Recognition of a Bacillales metallophosphoesterase by a minibinder

A phenylalanine stands midway along a strand of this target, a metallophosphoesterase from Bacillales, among leucines and isoleucines bordered by charged residues.

The target sequence: MRIDVGNGLDFIGDIHACYDEFLELLSKLGYQKNDNGLYTHPNGRKIVSLGDVMSRGPESIKCMMFFLEHVKAGLAYMIDSNHGWKIARWLDGRKVQLRHGDENVEIEFMEYEKKYGKQKTETLKKNSKHY

The starting minibinder, of 78 residues: QDDFEFEVKVVIRGKTFRTKKKKMFLYALSVTFYAEPKKKTKKKEEELYEKLVDEAIKRVIKEAKEIKKELKKELRKQ

Computed backbone of the complex, before any changes:
Amino acid sequence: MRIDVGNGLDFIGDIHACYDEFLELLSKLGYQKNDNGLYTHPNGRKIVSLGDVMSRGPESIKCMMFFLEHVKAGLAYMIDSNHGWKIARWLDGRKVQLRHGDENVEIEFMEYEKKYGKQKTETLKKNSKHY
Amino acid sequence: QDDFEFEVKVVIRGKTFRTKKKKMFLYALSVTFYAEPKKKTKKKEEELYEKLVDEAIKRVIKEAKEIKKELKKELRKQ
């Protein structure tokens, strides 16, 4: 995947589902939320995840949705991680022991399904395997 | 003769946060490219930017490993 650098890149590591802290960091780096809810930088900078976006912290789905939306919009890029690999295998229905904070991911998907239904949850699981 | 003058400047910032349940951190490595084309052709400019991105990614990965070591060391002192 080719990366369009624009006027620079901000590589973010170890987000670990700490969504509020991640947004706080983006604000300190100069990113601003636009009318469509997307984070842009006035100097054209883009976000690159070094991996470890999900697990350990409380908000894996929010962090994943952030990158799904921003990668689709050309505002962010992702590099694979060990935690992403484990979550992808779990979503595929493989028997993988979730630990070291990964069990919060399962709880979040159960709560998401209660709120939005099974069809939306399965779509989210499929999209999550690509990140 | 070079059609570009450029400089890769890496500005790295580390940020740690604590959660209510356990000590955790996240960090940022900010990379800024300084490149100005001397001529109008965009083909050479695009090739140059691809090289800059590849080199920046390699450097960022290497420095991220060192920053993580330093952040973990600092967290153990607390």
């Amino acid at each position: 995947m080719r990366i369009d650098v624009g006027n620079g890149l901000d590589f973010i590591g170890d987000i670990h589902a700490c969504y509020d802290e991640f947004l706080e960091l983006l604000s300190k780096l100069g990113y601003q939320k636009n009318d469509n809810g997307l984070y842009t930088h006035p100097n054209g900078r883009k976000i690159v995840s070094l991996g470890d976006v999900m697990s350990r912290g409380p908000e894996s789905i929010k962090c994943m949705m952030f990158f799904l939306e921003h990668v689709k919009a050309g505002l962010a890029y992702m590099i694979d991680s060990n935690h992403g690999w484990k979550i992808a295998r779990w979503l595929d229905g493989r028997k993988v022991q979730l630990r070291h904070g990964d069990e919060n991911v399962e709880i979040e998907f159960m709560e998401y399904e209660k709120k939005y239904g099974k069809q939306k949850t399965e779509t989210l699981k499929k999209n999550s395997k690509h990140y | 003769q070079d059609d570009f003058e450029f400089e890769v400047k890496v500005v790295i910032r580390g940020k740690t946060f604590r959660t209510k349940k356990k000590k955790m951190f996240l960090y940022a490595l900010s990379v800024t490219f300084y490149a100005e084309p001397k001529k109008k052709t965009k083909k050479k400019e695009e090739e140059l930017y691809e090289k800059l991105v590849d080199e920046a990614i390699k450097r960022v990965i290497k420095e991220a490993k060192e920053i993580k070591k330093e952040l973990k060391k600092e967290l153990r002192k607390q």

None of these binders has been made or assayed, and all structures and binding effects are computed.

The binder's second strand pairs with the target strand carrying that phenylalanine, F11: binder Y27, L29 and V31 form backbone hydrogen bonds with target G13, F11 and L9, respectively. The binder's helix lays I57 and V60 against target F11. Each mutant carries swaps in the binder and is compared with the reference, the best design so far.

(1) Given T to I at position 32 and I to V at position 57, the mutant is expected to fall short of the reference in binding. In the reference, binder T32 hydrogen-bonds to target R45, and binder I57 leans on target F11. The mutant cannot be placed reliably. Isoleucine lacks the hydroxyl and valine has less reach, so either swap could be responsible.

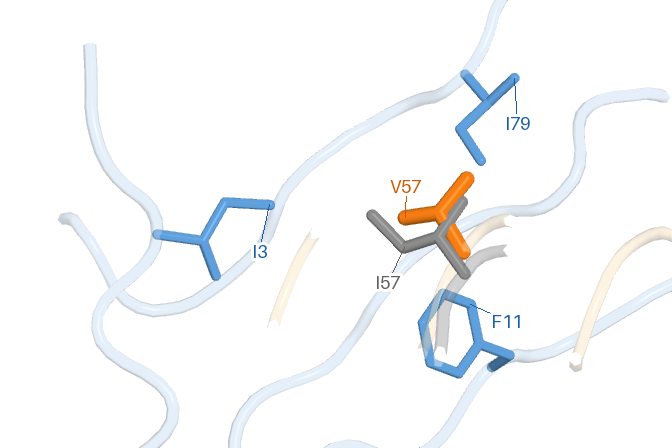
I to V at position 57, with the old side chain gray, the new one orange, and target I3, F11 and I79 blue. In every panel, a dashed line is a polar contact in that particular model; some don't hold up in repeat predictions, and the text doesn't count them.

(2) Swapping F to W at position 25, L to Q at 26, A to T at 28 and I to A at 57 makes predicted binding much weaker. Binder F25 originally meets target D14, while binder L26 and A28 cover target I15, L25 and L29. No dependable complex emerges. Polar groups on that greasy patch, and less cover for target F11, are plausible costs.

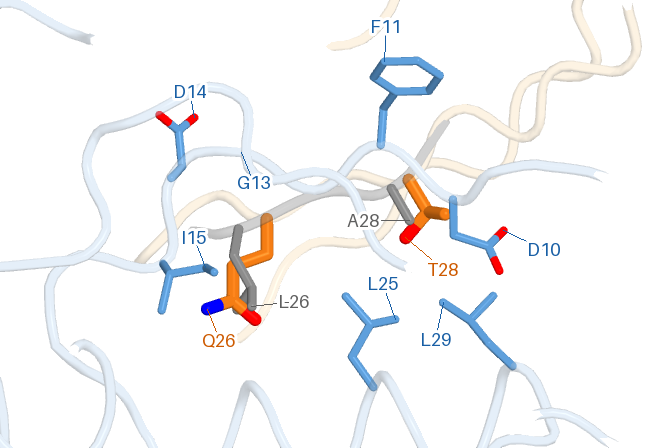
L to Q at position 26 and A to T at 28, with target I15, L25 and L29.

(3) Placed in the reference, F to T at position 17, Y to L at 27, L to V at 29 and V to E at 31 shift computed binding unfavorably. All but the first alter residues that pair with the target strand, and the mutant's placement is uncertain. Backbone bonds need no particular side chain, but glutamate probably suits the neighborhood of target F11 poorly.

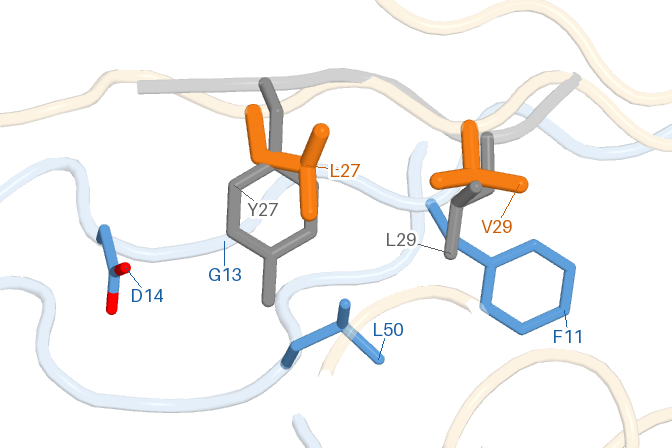
Y to L at position 27 and L to V at 29, with target F11, G13, D14 and L50.

(4) With F to L at position 17, Y to S at 27, T to N at 32 and V to I at 53, the mutant is expected to bind less well than the reference. There, binder F17 lies against target E21 and E24, and binder Y27 against target G13, D14 and L50. The new contacts cannot be established, but removing both rings may leave too little surface against the target.

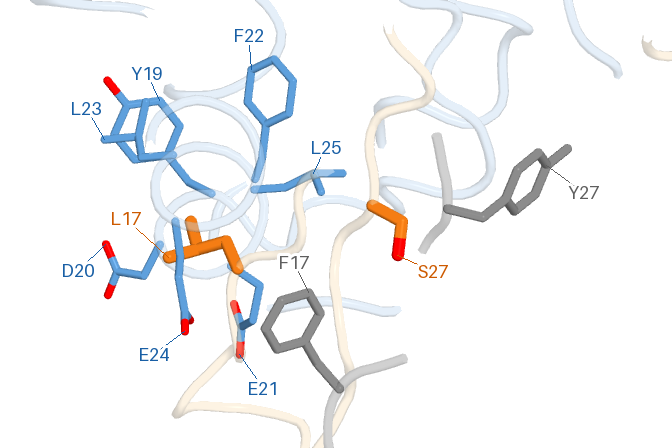
Y to S at position 27 and F to L at 17, overlaid on the reference pose, with target E21, E24 and L25.

(5) Swapping A to Y at position 28 and L to I at 29 makes predicted binding about the same. Binder Y28 keeps alanine's contacts with target L25 and L29 and adds target I12, while binder I29 retains the backbone bond to target F11. A ring evidently fits at 28, but the pair brings no net gain and is not kept.

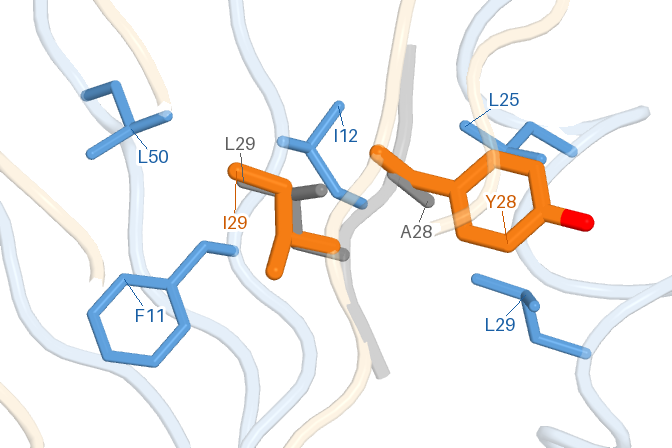
A to Y at position 28 and L to I at 29, with target F11, I12, L25 and L29.

(6) Introducing F to L at position 17 and Y to A at 27 moves modelled binding in the unfavorable direction. The same rings disappear as in mutant 4, now without other swaps, and again no trustworthy arrangement results. At least one ring therefore seems to matter. Alanine could hardly replace tyrosine's broad cover of target G13, D14 and L50.

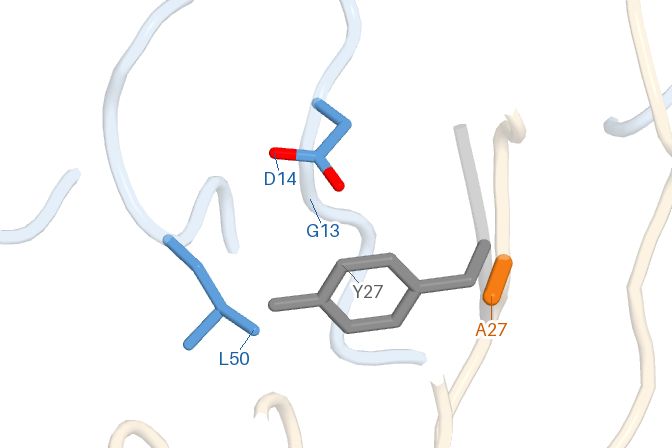
Y to A at position 27, with target G13, D14 and L50.

(7) Given K to I at position 15 and L to Y at 26, the mutant is predicted to trail the reference in binding. Removing binder K15 should relieve repulsion from target K28, yet the mutant finds no convincing position. Tyrosine may be too bulky for leucine's place among target I15, E21 and L25, although the lysine could also be useful.

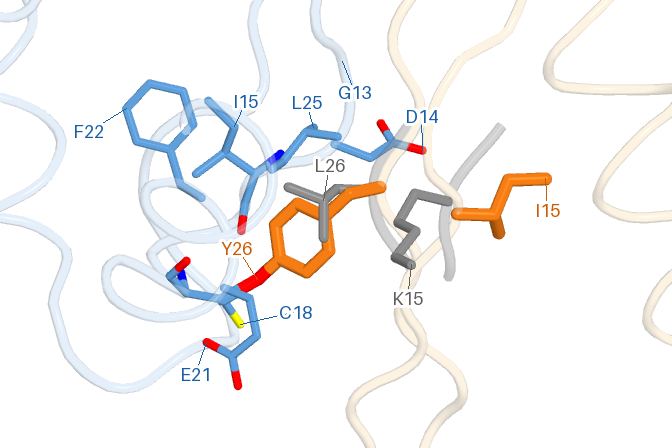
L to Y at position 26 and K to I at 15, with target I15, E21 and L25.

(8) Changing L to R at position 26 and S to R at 30 weakens computed binding. Binder L26 adjoins target E21 and binder S30 hydrogen-bonds to target D10, so arginines might seem complementary. The model gives no reliable geometry, however. Position 26 also faces target I15 and L25, where burying a charge would probably be costly.

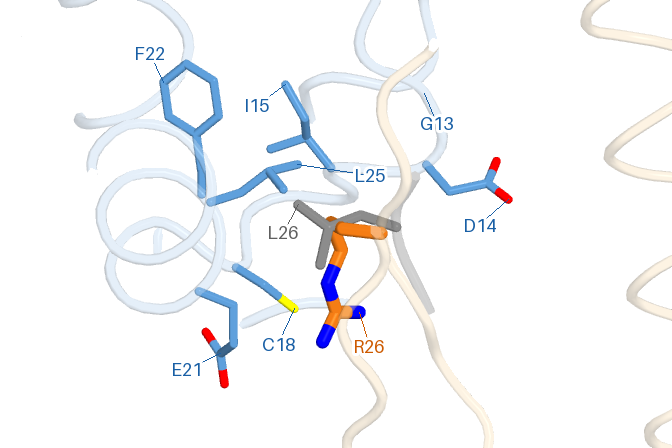
L to R at position 26, with target I15, E21 and L25.

(9) Placed in the reference, Q to S at position 1 and L to I at 29 shift predicted binding very favorably. Position 1 has no lasting target contact before or after, and 29 keeps its backbone bond to target F11. Elsewhere, binder I57 gains target L9 and binder A64 gains target L50. Beta-branched isoleucine may steady the strand, but it also appears in the neutral mutant 5, and neither swap is tried alone. This mutant becomes the reference.

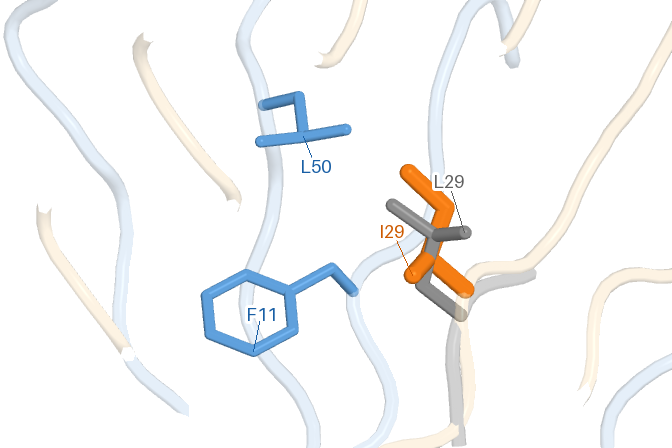
L to I at position 29, with target F11 and L50.

(10) With L to E at position 48 and K to N at 58, the mutant is expected to fall below the new reference in binding. Neither helix position has a steady target partner beforehand, and binder N58 only grazes target W85. Despite some new nonpolar contacts, binder R13 leaves target L29 and binder E50 loses its salt bridge to target R2. The effect appears indirect.

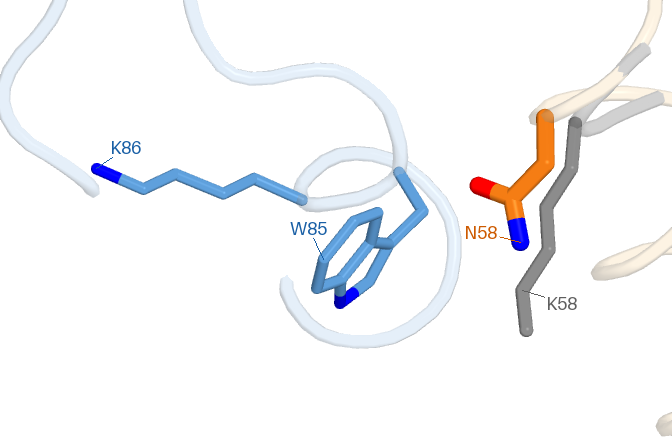
K to N at position 58, with target W85 and K86.

(11) Swapping F to Y at position 17, K to Q at 22, D to L at 54 and A to F at 64 makes modelled binding weaker. Binder Y17 adds a hydrogen bond to the backbone of target I15, but binder F64 loses alanine's contact with target L50. The binder shifts, and its helix gives up contacts with target R2, L9 and D14. The larger side chain at 64 may not fit.

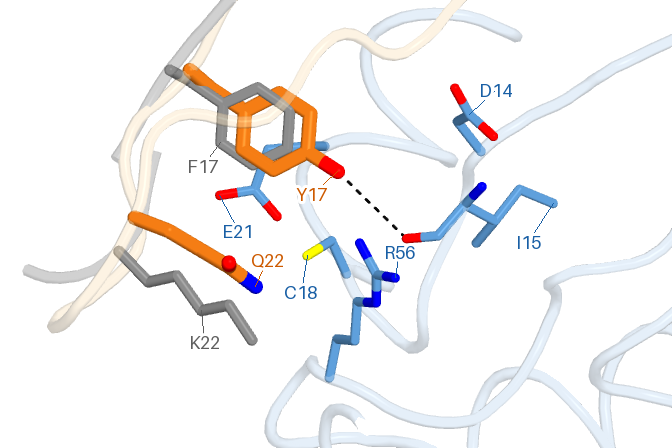
F to Y at position 17 and K to Q at 22, with target I15, C18, E21 and R56.

(12) Together, F to L at position 17, T to N at 32, I to V at 57 and K to N at 58 shift computed binding sharply for the worse. Binder N32 still hydrogen-bonds to target R45, but binder L17 loses target C18 and binder V57 loses target L9. As the binder moves, its helix also sheds contacts with target R2, D14 and L50. Smaller nonpolar side chains may loosen the fit.

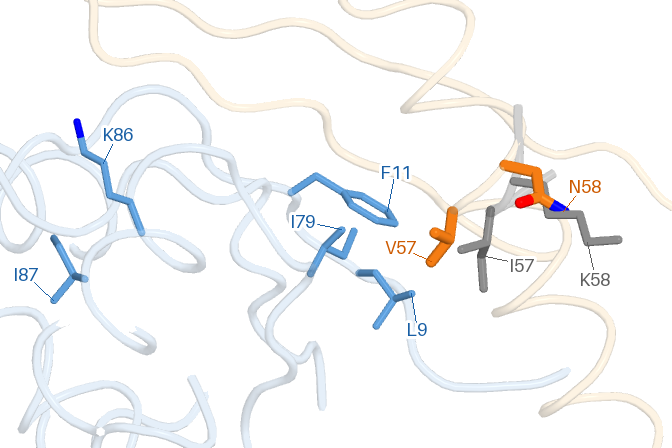
I to V at position 57 and K to N at 58, with target L9, F11 and I79.

(13) Given V to E at position 11, R to E at 13, F to L at 17 and T to D at 32, the mutant is expected to fall short of the reference. Binder E13 and D32 form salt bridges with target K28 and R45, respectively. However, binder L17 loses target E21, and the repositioned helix forfeits contacts with target R2, L9 and L50. The new charge pairs apparently cannot compensate.

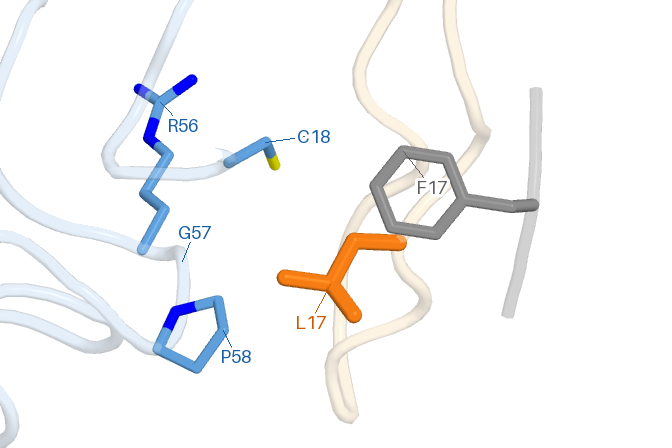
F to L at position 17, with the old binder overlaid on the new pose, and target C18, R56 and P58.

(14) Changing K to D at position 22, F to Y at 25, L to V at 26 and K to E at 62 strengthens predicted binding. Binder D22 forms a salt bridge with target R56, which lysine only brushed, and binder Y25 adds a hydrogen bond to target D14. Binder V26 keeps target I15 and L25 while releasing E21, and position 62 has no steady partner. The binder shifts, losing helix contacts with target R2, L9 and I79, while its E7 and Y34 take up target R2. Better polar matching is a plausible cause, though no swap is isolated. All four pass into the new reference.

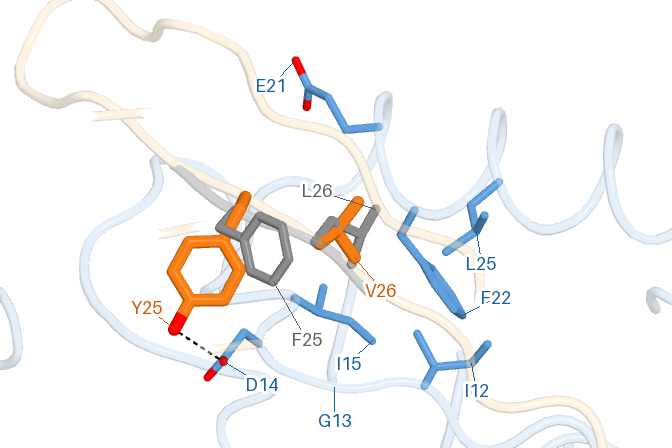
L to V at position 26 and F to Y at 25, with target D14, I15, E21 and L25.

(15) Placed in this reference, E to L at position 36 and L to W at 52 shift modelled binding very unfavorably. Binder E36 hydrogen-bonds to the backbone of target M1, which a leucine side chain cannot do, and binder W52 finds no steady contact. Binder E7 and Y34 lose target R2, and binder A35 unpairs from target I3. The hold on the target's amino terminus seems to unravel.

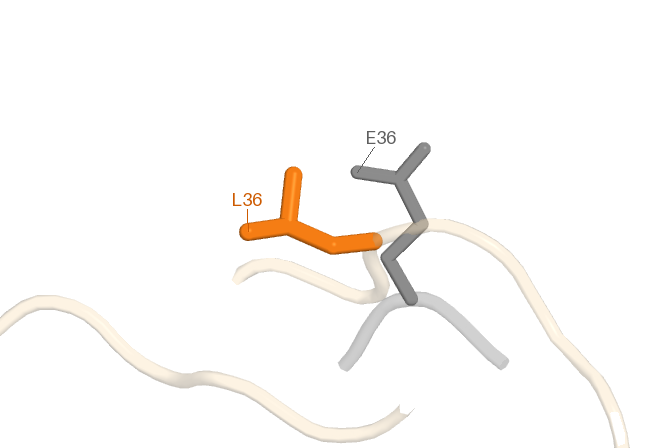
E to L at position 36, with the old binder overlaid on the new pose and no target residue near enough to draw.

(16) With V to Q at position 31 and Y to W at 34, the mutant is expected to fall far short of the reference. Binder V31 pairs with target L9 and touches target F11, while binder Y34 rests on target R2. No credible complex remains. Glutamine, like glutamate earlier, may be too polar at 31, although tryptophan's bulk could contribute.

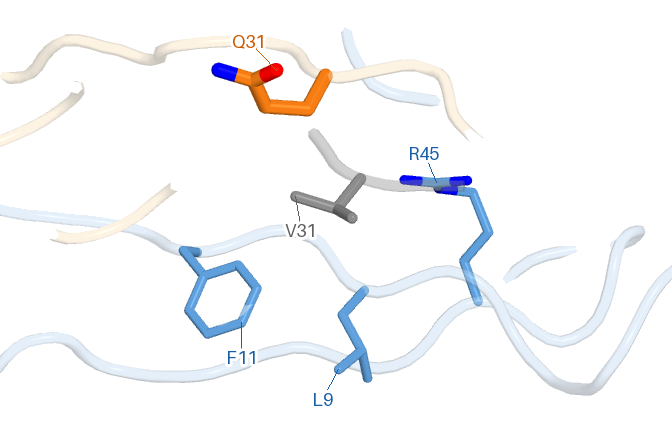
V to Q at position 31, overlaid on the reference pose, with target L9, F11 and R45.

(17) Swapping A to E at position 28 and V to W at 53 makes computed binding much weaker. Binder A28 sits against target L25 and L29, and binder V53 against target L9. The mutant's placement is unresolved. A carboxylate between leucines, an indole in a valine's space, or both could explain the loss.

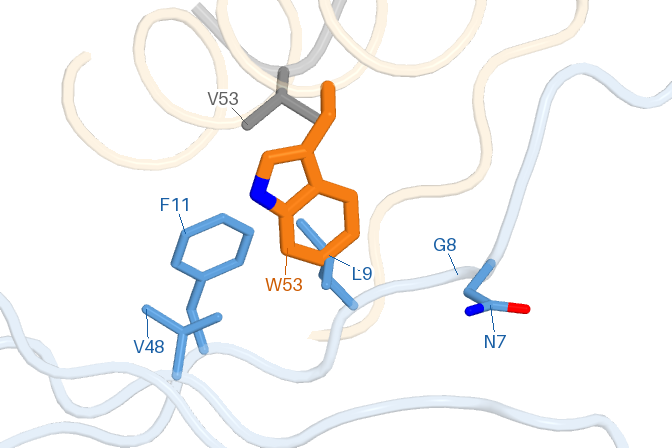
V to W at position 53, overlaid on the reference pose, with target N7, L9 and F11.

The best design overall is mutant 14, predicted to bind far better than the start. It carries S1, D22, Y25, V26, I29 and E62.

Its sequence: SDDFEFEVKVVIRGKTFRTKKDKMYVYAISVTFYAEPKKKTKKKEEELYEKLVDEAIKRVIEEAKEIKKELKKELRKQ

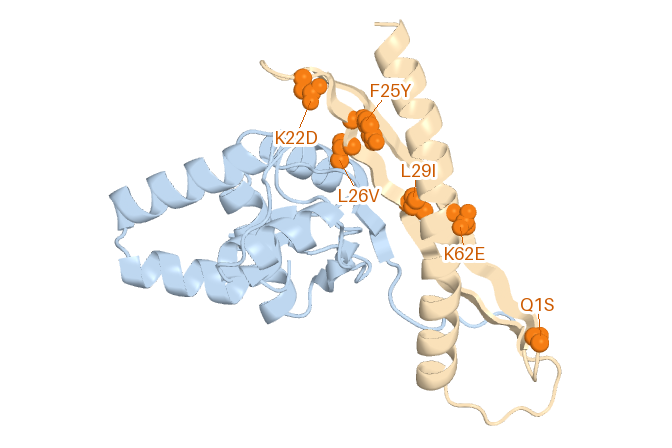
The final complex, with the target pale blue, the binder pale orange, and side chains that differ from the start as orange spheres.

The predictions favor a binder strand that pairs through positions 27, 29, 31 and 35 with target G13, F11, L9 and I3. Nonpolar side chains accompany that pairing: binder V31, V53, I57 and V60 around target L9 and F11, and binder V26 and A28 against target I15, L25 and L29. The favored designs keep rings at 17 and 27, isoleucine at 29 and a small residue at 64. Around this core, they match binder D22 with target R56, Y25 with target D14, T32 with target R45, E7 with target R2, and E36 with the backbone of target M1.

The predictions disfavor mutants with polar or charged residues at 26 or 31, a charge at 28, a shorter side chain at 57, or large rings at 52, 53 or 64. Because swaps always come in groups, these preferences are inferences. Added hydrogen bonds and salt bridges do not by themselves ensure better predicted binding, so each is best weighed against the contacts lost elsewhere.